User: The target is a phage protein from Pseudomonadota: MAKVDFKKAKNITKAGAPVERDVKWSVEVTSENLEQLKSVTDNSNLSVGDQVELEGQVFVKRMSFKASRDASKAFEWDIDYEDVEKSKLKSVDSDQLQATQLLGTICEDAQGTPFFSSAQDVYDSDPSFIAALYQLADDVNNFMGKLVKKNSNETNSSVNSSSTESVAAPLKKQSKK
The starting minibinder is: MKEFDLFNSPEVNSLEFEFSNFLFRLEEEGEEDRDEAIREFIEELEEIMEEYADGDDIDSKQIRVAAKNLIEFLRKLL

Predicted starting complex, target first:
Amino acid sequence: MAKVDFKKAKNITKAGAPVERDVKWSVEVTSENLEQLKSVTDNSNLSVGDQVELEGQVFVKRMSFKASRDASKAFEWDIDYEDVEKSKLKSVDSDQLQATQLLGTICEDAQGTPFFSSAQDVYDSDPSFIAALYQLADDVNNFMGKLVKKNSNETNSSVNSSSTESVAAPLKKQSKK
Amino acid sequence: MKEFDLFNSPEVNSLEFEFSNFLFRLEEEGEEDRDEAIREFIEELEEIMEEYADGDDIDSKQIRVAAKNLIEFLRKLL
Repeated sequence: MAKVDFKKAKNITKAGAPVERDVKWSVEVTSENLEQLKSVTDNSNLSVGDQVELEGQVFVKRMSFKASRDASKAFEWDIDYEDVEKSKLKSVDSDQLQATQLLGTICEDAQGTPFFSSAQDVYDSDPSFIAALYQLADDVNNFMGKLVKKNSNETNSSVNSSSTESVAAPLKKQSKK
Repeated sequence: MKEFDLFNSPEVNSLEFEFSNFLFRLEEEGEEDRDEAIREFIEELEEIMEEYADGDDIDSKQIRVAAKNLIEFLRKLL
């Protein structure tokens, strides 16, 4: 077991550095975005109704403890402190949940600067872009793999094993992801 | 951890993420596919409840109660 000197390696307790990922998404050309899309793609032949595939780069990080807690605030619980299984979910603010999760995972640089500056920026974003970001966040955070690892005996796997999405498919077998 | 941190375990947070992703994708579905998508996600939540059915630790209880309540929430949308 390696002993950590926090004065030398303070970052070792953090959620980890953001990792660079390619994001790809498709948008439909509308009269409102036509000129911007012509400029961004350098393609003067675009017409309203066309589908354009876009690609860029983002950085994705694991959710910190605070980011996870902030996202969980979208759920309002009536907690039974004597028997947690009797607790009831009163409401879910799905817009808040979605925005806080993406604010906490998607970065514009390797230093962890948030890509979105506000929840409103998430709400205003193209839906196919948001869908692509959710996939990247799931890939880096291994959310589905955490749901199945409860029964794993350990050593689960090595960290240098590949992604767990396809091998963990038992729970999400019919999922679109 | 008697308070809100009760539902801030890695497993519950992962369930919340998958649920959020599902709700977002649901907005992209047509109306005739919507109810089937909801039923399929409910089946996944039921499988999670069964996978954790025998655990007596607090983490297993949290994931079961979260999944149960998400099922009830989704059924109201049908």
How does it sit?

Advisor: Binder helix 1 lays F17 and F24 against the target helices around Q101 and Y134. Binder helix 3 and the loop residue F7 meet the target's W77 and its V84–L89 stretch. All structures and binding outcomes here are computational predictions, not measurements.

User: What does the binder mutation D5N do? D5 only grazes target R69.

Advisor: The candidate is a poorer predicted binder. The pose shifts and N5 has no lasting contact. Losing a negative charge near R69 may matter, though the contacts offer little explanation.

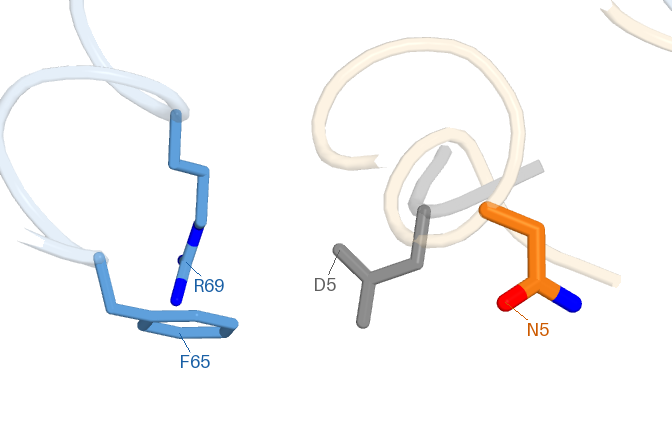
D5N near target F65 and R69, with the old side chain gray, the new one orange and target residues blue. These views use one predicted model apiece and draw its polar contacts as dashes; only those that persist from model to model count as bonds in the text.

User: And K68E? Binder K68 sits near the similarly charged target K88.

Advisor: Predicted affinity is about unchanged, so K68 stays. E68 finds no stable partner, and binder N69 loses its hydrogen bond to the target's S87 backbone, perhaps offsetting any relief from repulsion.

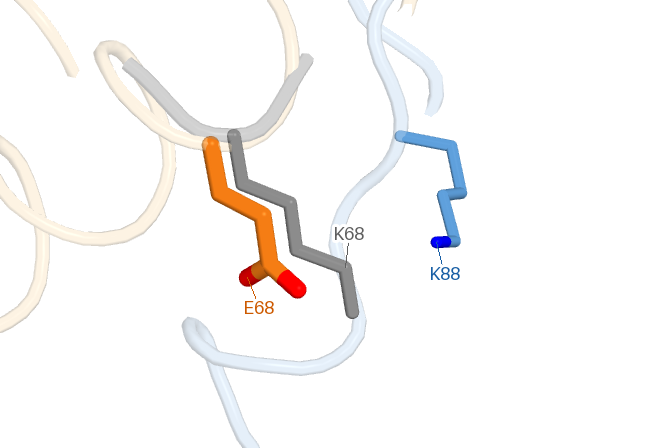
K68E near target K88.

User: What about E16L? E16 hydrogen-bonds to target S72 and rests against F75.

Advisor: Predicted affinity falls sharply. Leucine still meets F75, but both its position and binder N13 lose their hydrogen bonds to S72. This spot apparently needs a polar partner.

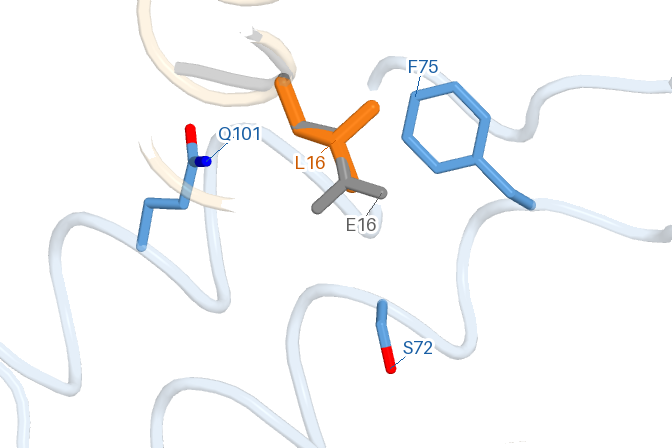
E16L with target S72, F75 and Q101.

User: Consider D5Y+F17D+N69Y. D5 grazes target R69, F17 nestles among Q101, Y134, A137, D138 and F143, and N69 touches W77, K88 and L89, bonding to the S87 and L89 backbones.

Advisor: This is expected to be a much weaker binder. Y5 reaches target F65, D17 retains only F143 and a hydrogen bond to Q101, and Y69 loses W77 and the backbone bonds. Putting a charge in a largely hydrophobic pocket is plausibly costly, but no mutation is isolated.

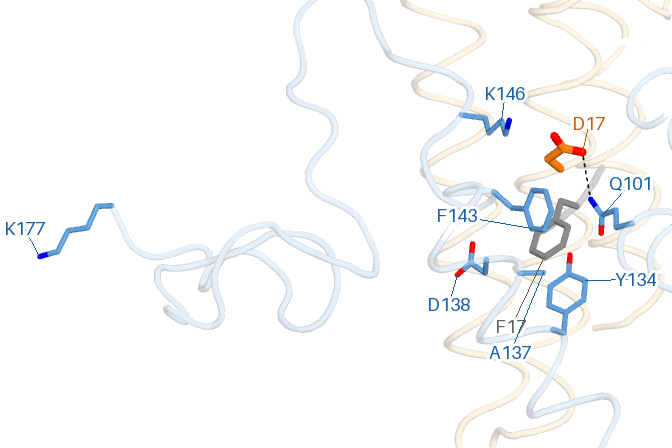
F17D with target Q101, Y134, A137, D138 and F143.

User: How does E18K fare? E18 touches target M144, close to the negative D138.

Advisor: Predicted binding holds about level, and E18 stays. K18 merely brushes target D138 and N142. As the pose shifts, contacts are traded, including binder F17's with target F143, so gains and losses may cancel.

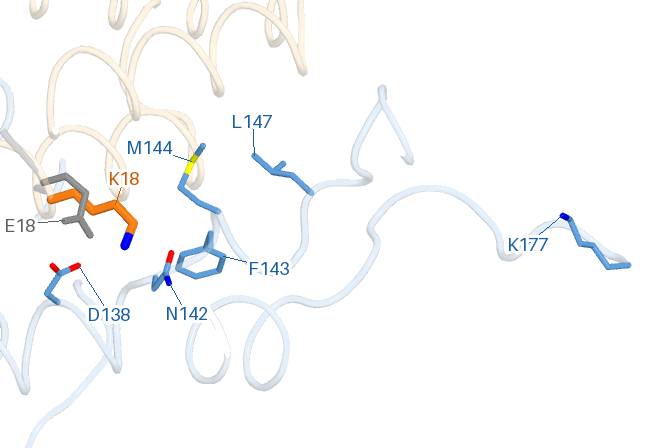
E18K near target D138, N142 and M144.

User: And N69Q? N69 lies against target W77, K88 and L89, with hydrogen bonds to the S87 and L89 backbones.

Advisor: It is predicted to bind more tightly and becomes the working design. Q69 keeps that packing and the L89 bond, though not the S87 bond. Binder E44 gains target V167, while binder K68 and E72 lose their repulsion and salt bridge, respectively, with target K88. The longer amide may permit better seating, but the contacts don't settle why.

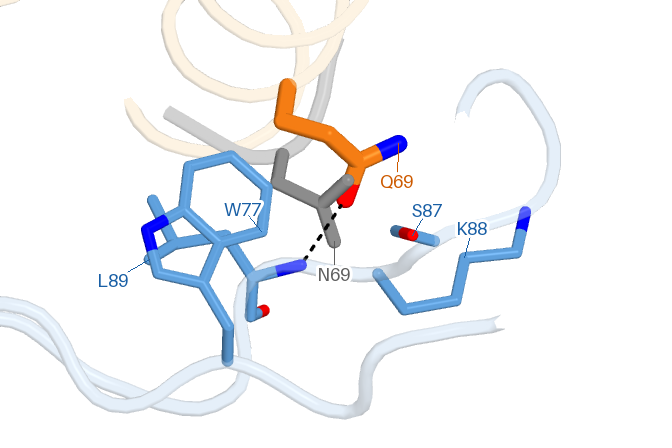
N69Q with target W77, S87, K88 and L89.

User: What of N21I+E28D+E40P? N21 touches target Y134, E28 touches P127, and E40 has no regular partner.

Advisor: The combination is predicted to weaken binding and is dropped. I21 keeps Y134, D28 hardly reaches P127, and P40 skims V167. Proline may disturb binder helix 2, although the effects cannot be separated.

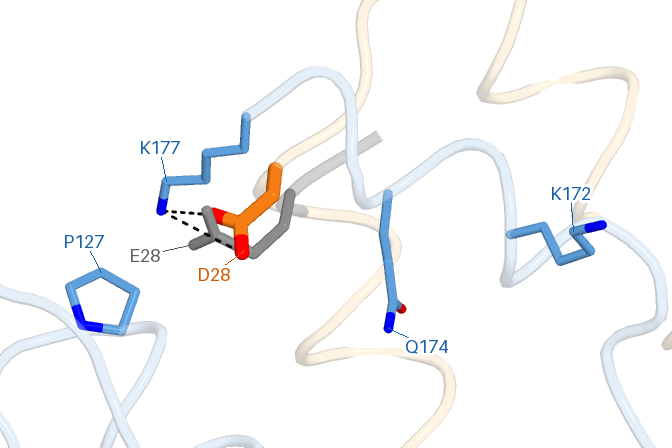
E28D near target P127.

User: Take L6I+E18S+E29I. L6 contacts target I79 and Y81, E18 lies by M144 and D138, and E29 grazes L171.

Advisor: This candidate is a far poorer predicted binder. I6 scarcely meets I79, S18 keeps M144 and hydrogen-bonds to N142, and I29 has no steady partner. Binder F24 also leaves target P127. Thinner hydrophobic packing could contribute.

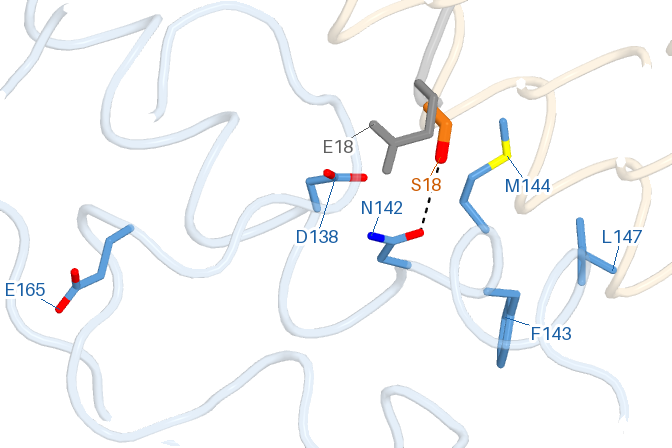
E18S with target D138, N142 and M144.

User: And S14D+E18K+R25N? S14 touches target F143 and L147 and bonds to the F143 backbone, E18 lies by M144 and D138, and R25 bonds to the A131 backbone.

Advisor: Predicted affinity falls. D14 loses its contacts, K18 meets L147, and N25 only brushes L171. Binder F17 slips off target Y134, A137 and D138. Since E18K alone changes little in the starting design, suspicion leans toward the other mutations, perhaps the aspartate beside hydrophobic residues.

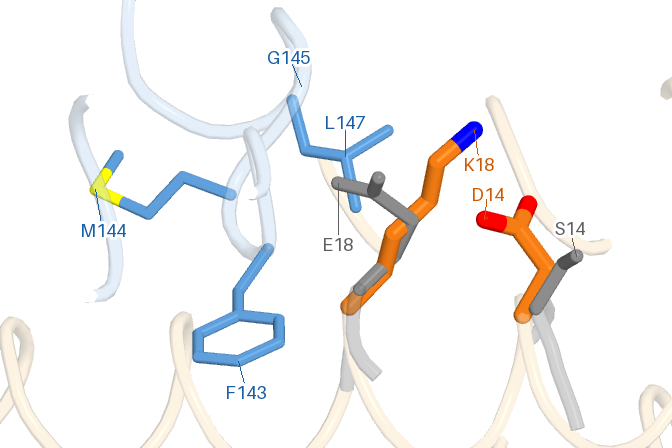
E18K and S14D near target F143, M144 and L147, with the old binder laid onto the new pose.

User: How about L6Y+N8T+S20G? L6 contacts target I79 and Y81, and N8 touches R69. S20 touches L97 and hydrogen-bonds to Q101, Y134 and, through its backbone, Q98.

Advisor: This is expected to be a stronger binder, and all three mutations enter the working design. Y6 takes over target R69, T8 has no lasting contact, and G20 keeps only the Q98 bond. Binder E16 gains hydrogen bonds to target W77 and Q101, and binder L23 reaches target S94, though N13 and S14 of the binder lose hydrogen bonds. Glycine may let helix 1 settle closer, but the credit belongs to the set.

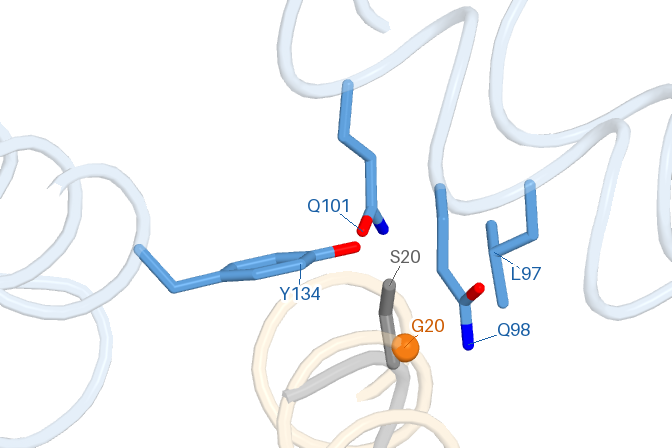
S20G with target L97, Q98, Q101 and Y134.

User: What happens with F17N+D59E+A66L? F17 fills the pocket around target Y134 and F143, D59 has no steady partner, and A66 touches W77.

Advisor: The candidate is predicted to bind far more weakly. N17 keeps only F143 and a hydrogen bond to Q101, E59 stays unengaged, and L66 still meets W77, while binder E16 loses its bond there. The echo of F17D suggests the pocket needs a large hydrophobic group, though crowding by L66 is also possible.

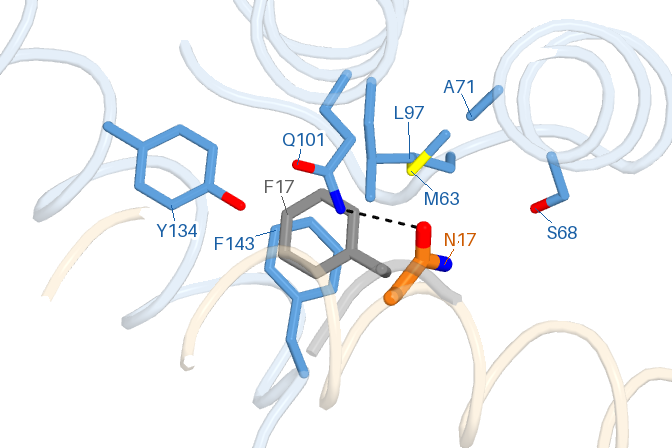
F17N with target Q101, Y134 and F143.

User: And L15H+N21D+R64Q? L15 touches target L147, N21 touches Y134, and R64 forms a salt bridge with E85.

Advisor: Predicted affinity drops steeply. No reliable pose emerges, so the new contacts are unknown. Removing a salt bridge and making a hydrophobic contact polar might both hurt.

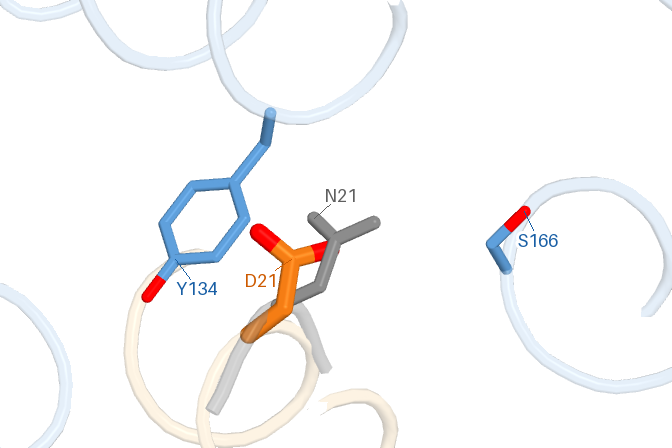
N21D near target Y134 and S166, with the variant laid onto the earlier design's pose.

User: What about V12S+E18R+I58L? V12 has no regular target contact, E18 lies by M144, L147 and D138, and I58 touches V84.

Advisor: It is a much poorer predicted binder. Its placement is too uncertain to read contacts from or to single out a cause.

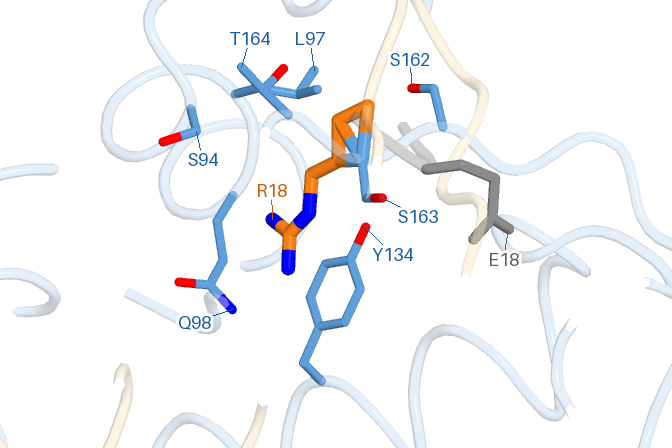
E18R with target S94, L97, Q98 and Y134.

User: And I58L alone, at that contact with target V84?

Advisor: Predicted affinity barely moves, so I58 stays. Leucine also meets V84, suggesting that either hydrophobic shape serves.

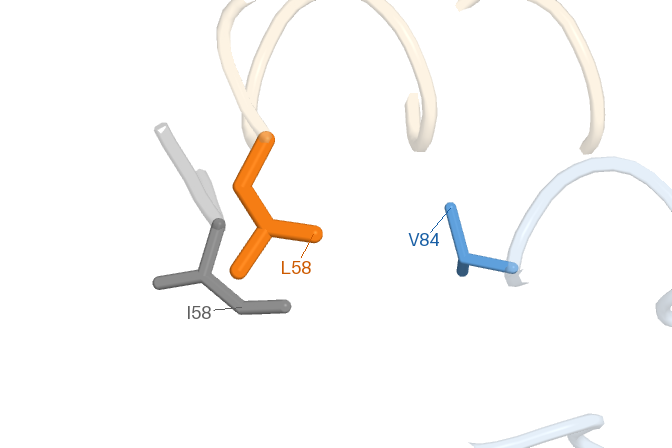
I58L beside target V84.

User: What does N21A do? N21 rests against target Y134.

Advisor: It is expected to bind about as well, and is not adopted. Alanine still touches Y134, so the amide seems dispensable, although a few peripheral contacts disappear.

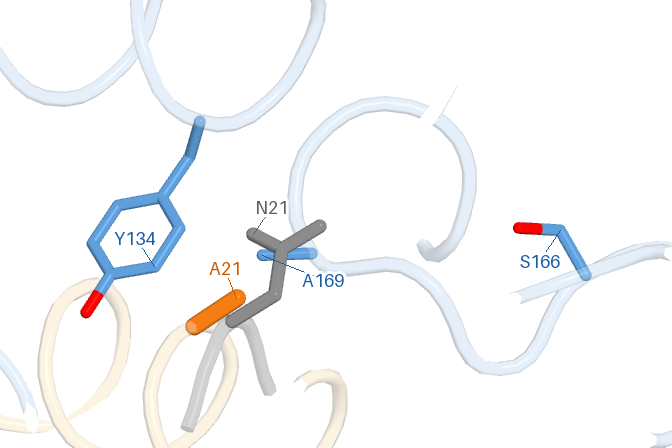
N21A near target Y134, S166 and A169.

User: And E18R alone? E18 touches target M144 and L147, near D138.

Advisor: Predicted binding is essentially the same, and E18 remains. R18 only skims target D138, L147 and V148, and the pose shifts. As with lysine, reversing the charge brings no evident benefit. With I58L also neutral, the predicted loss for V12S+E18R+I58L probably stems from V12S or from the combination.

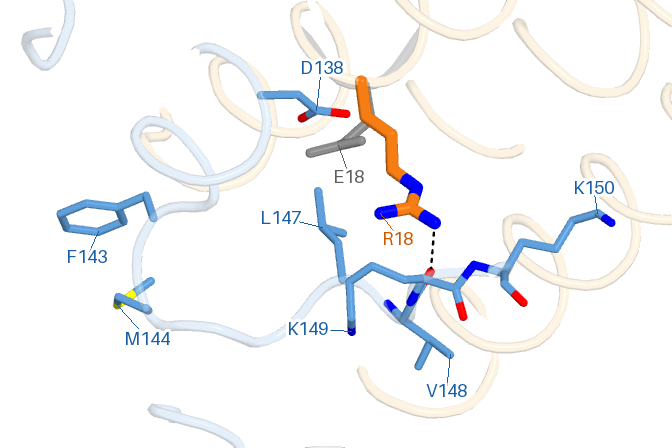
E18R near target D138, M144, L147 and V148.

User: Which design comes out best?

Advisor: The working design carrying L6Y+N8T+S20G+N69Q, a better predicted binder than the start, with a confidently modelled interface: MKEFDYFTSPEVNSLEFEFGNFLFRLEEEGEEDRDEAIREFIEELEEIMEEYADGDDIDSKQIRVAAKQLIEFLRKLL

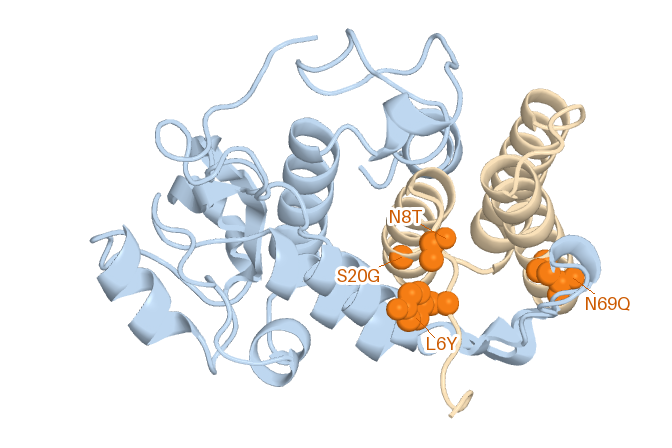
The whole final complex, with the target pale blue, the binder pale orange and side chains that differ from the start as orange spheres.

User: So what does this target want from a binder?

Advisor: The predictions favor a large hydrophobic residue at binder position 17, in the pocket by target Y134 and F143, and a hydrogen-bonding glutamate at 16, facing target S72 and W77. At binder position 69 they prefer glutamine to asparagine against the target's K88–L89 strand. Glycine at 20 is favored together with Y6 and T8.

Binder F7, F19, F24 and F73 supply further aromatic packing, and binder R64 pairs with target E85, though none is tested alone. Binder positions 18, 21, 58 and 68 tolerate the single mutations tried, and reversing charge at 18 or 68 brings no predicted gain.

The predictions argue against leucine at 16 and asparagine at 5. With less certainty, because these come in combinations, they also disfavor small polar residues at 17, aspartate at 14, serine at 12 and proline in helix 2.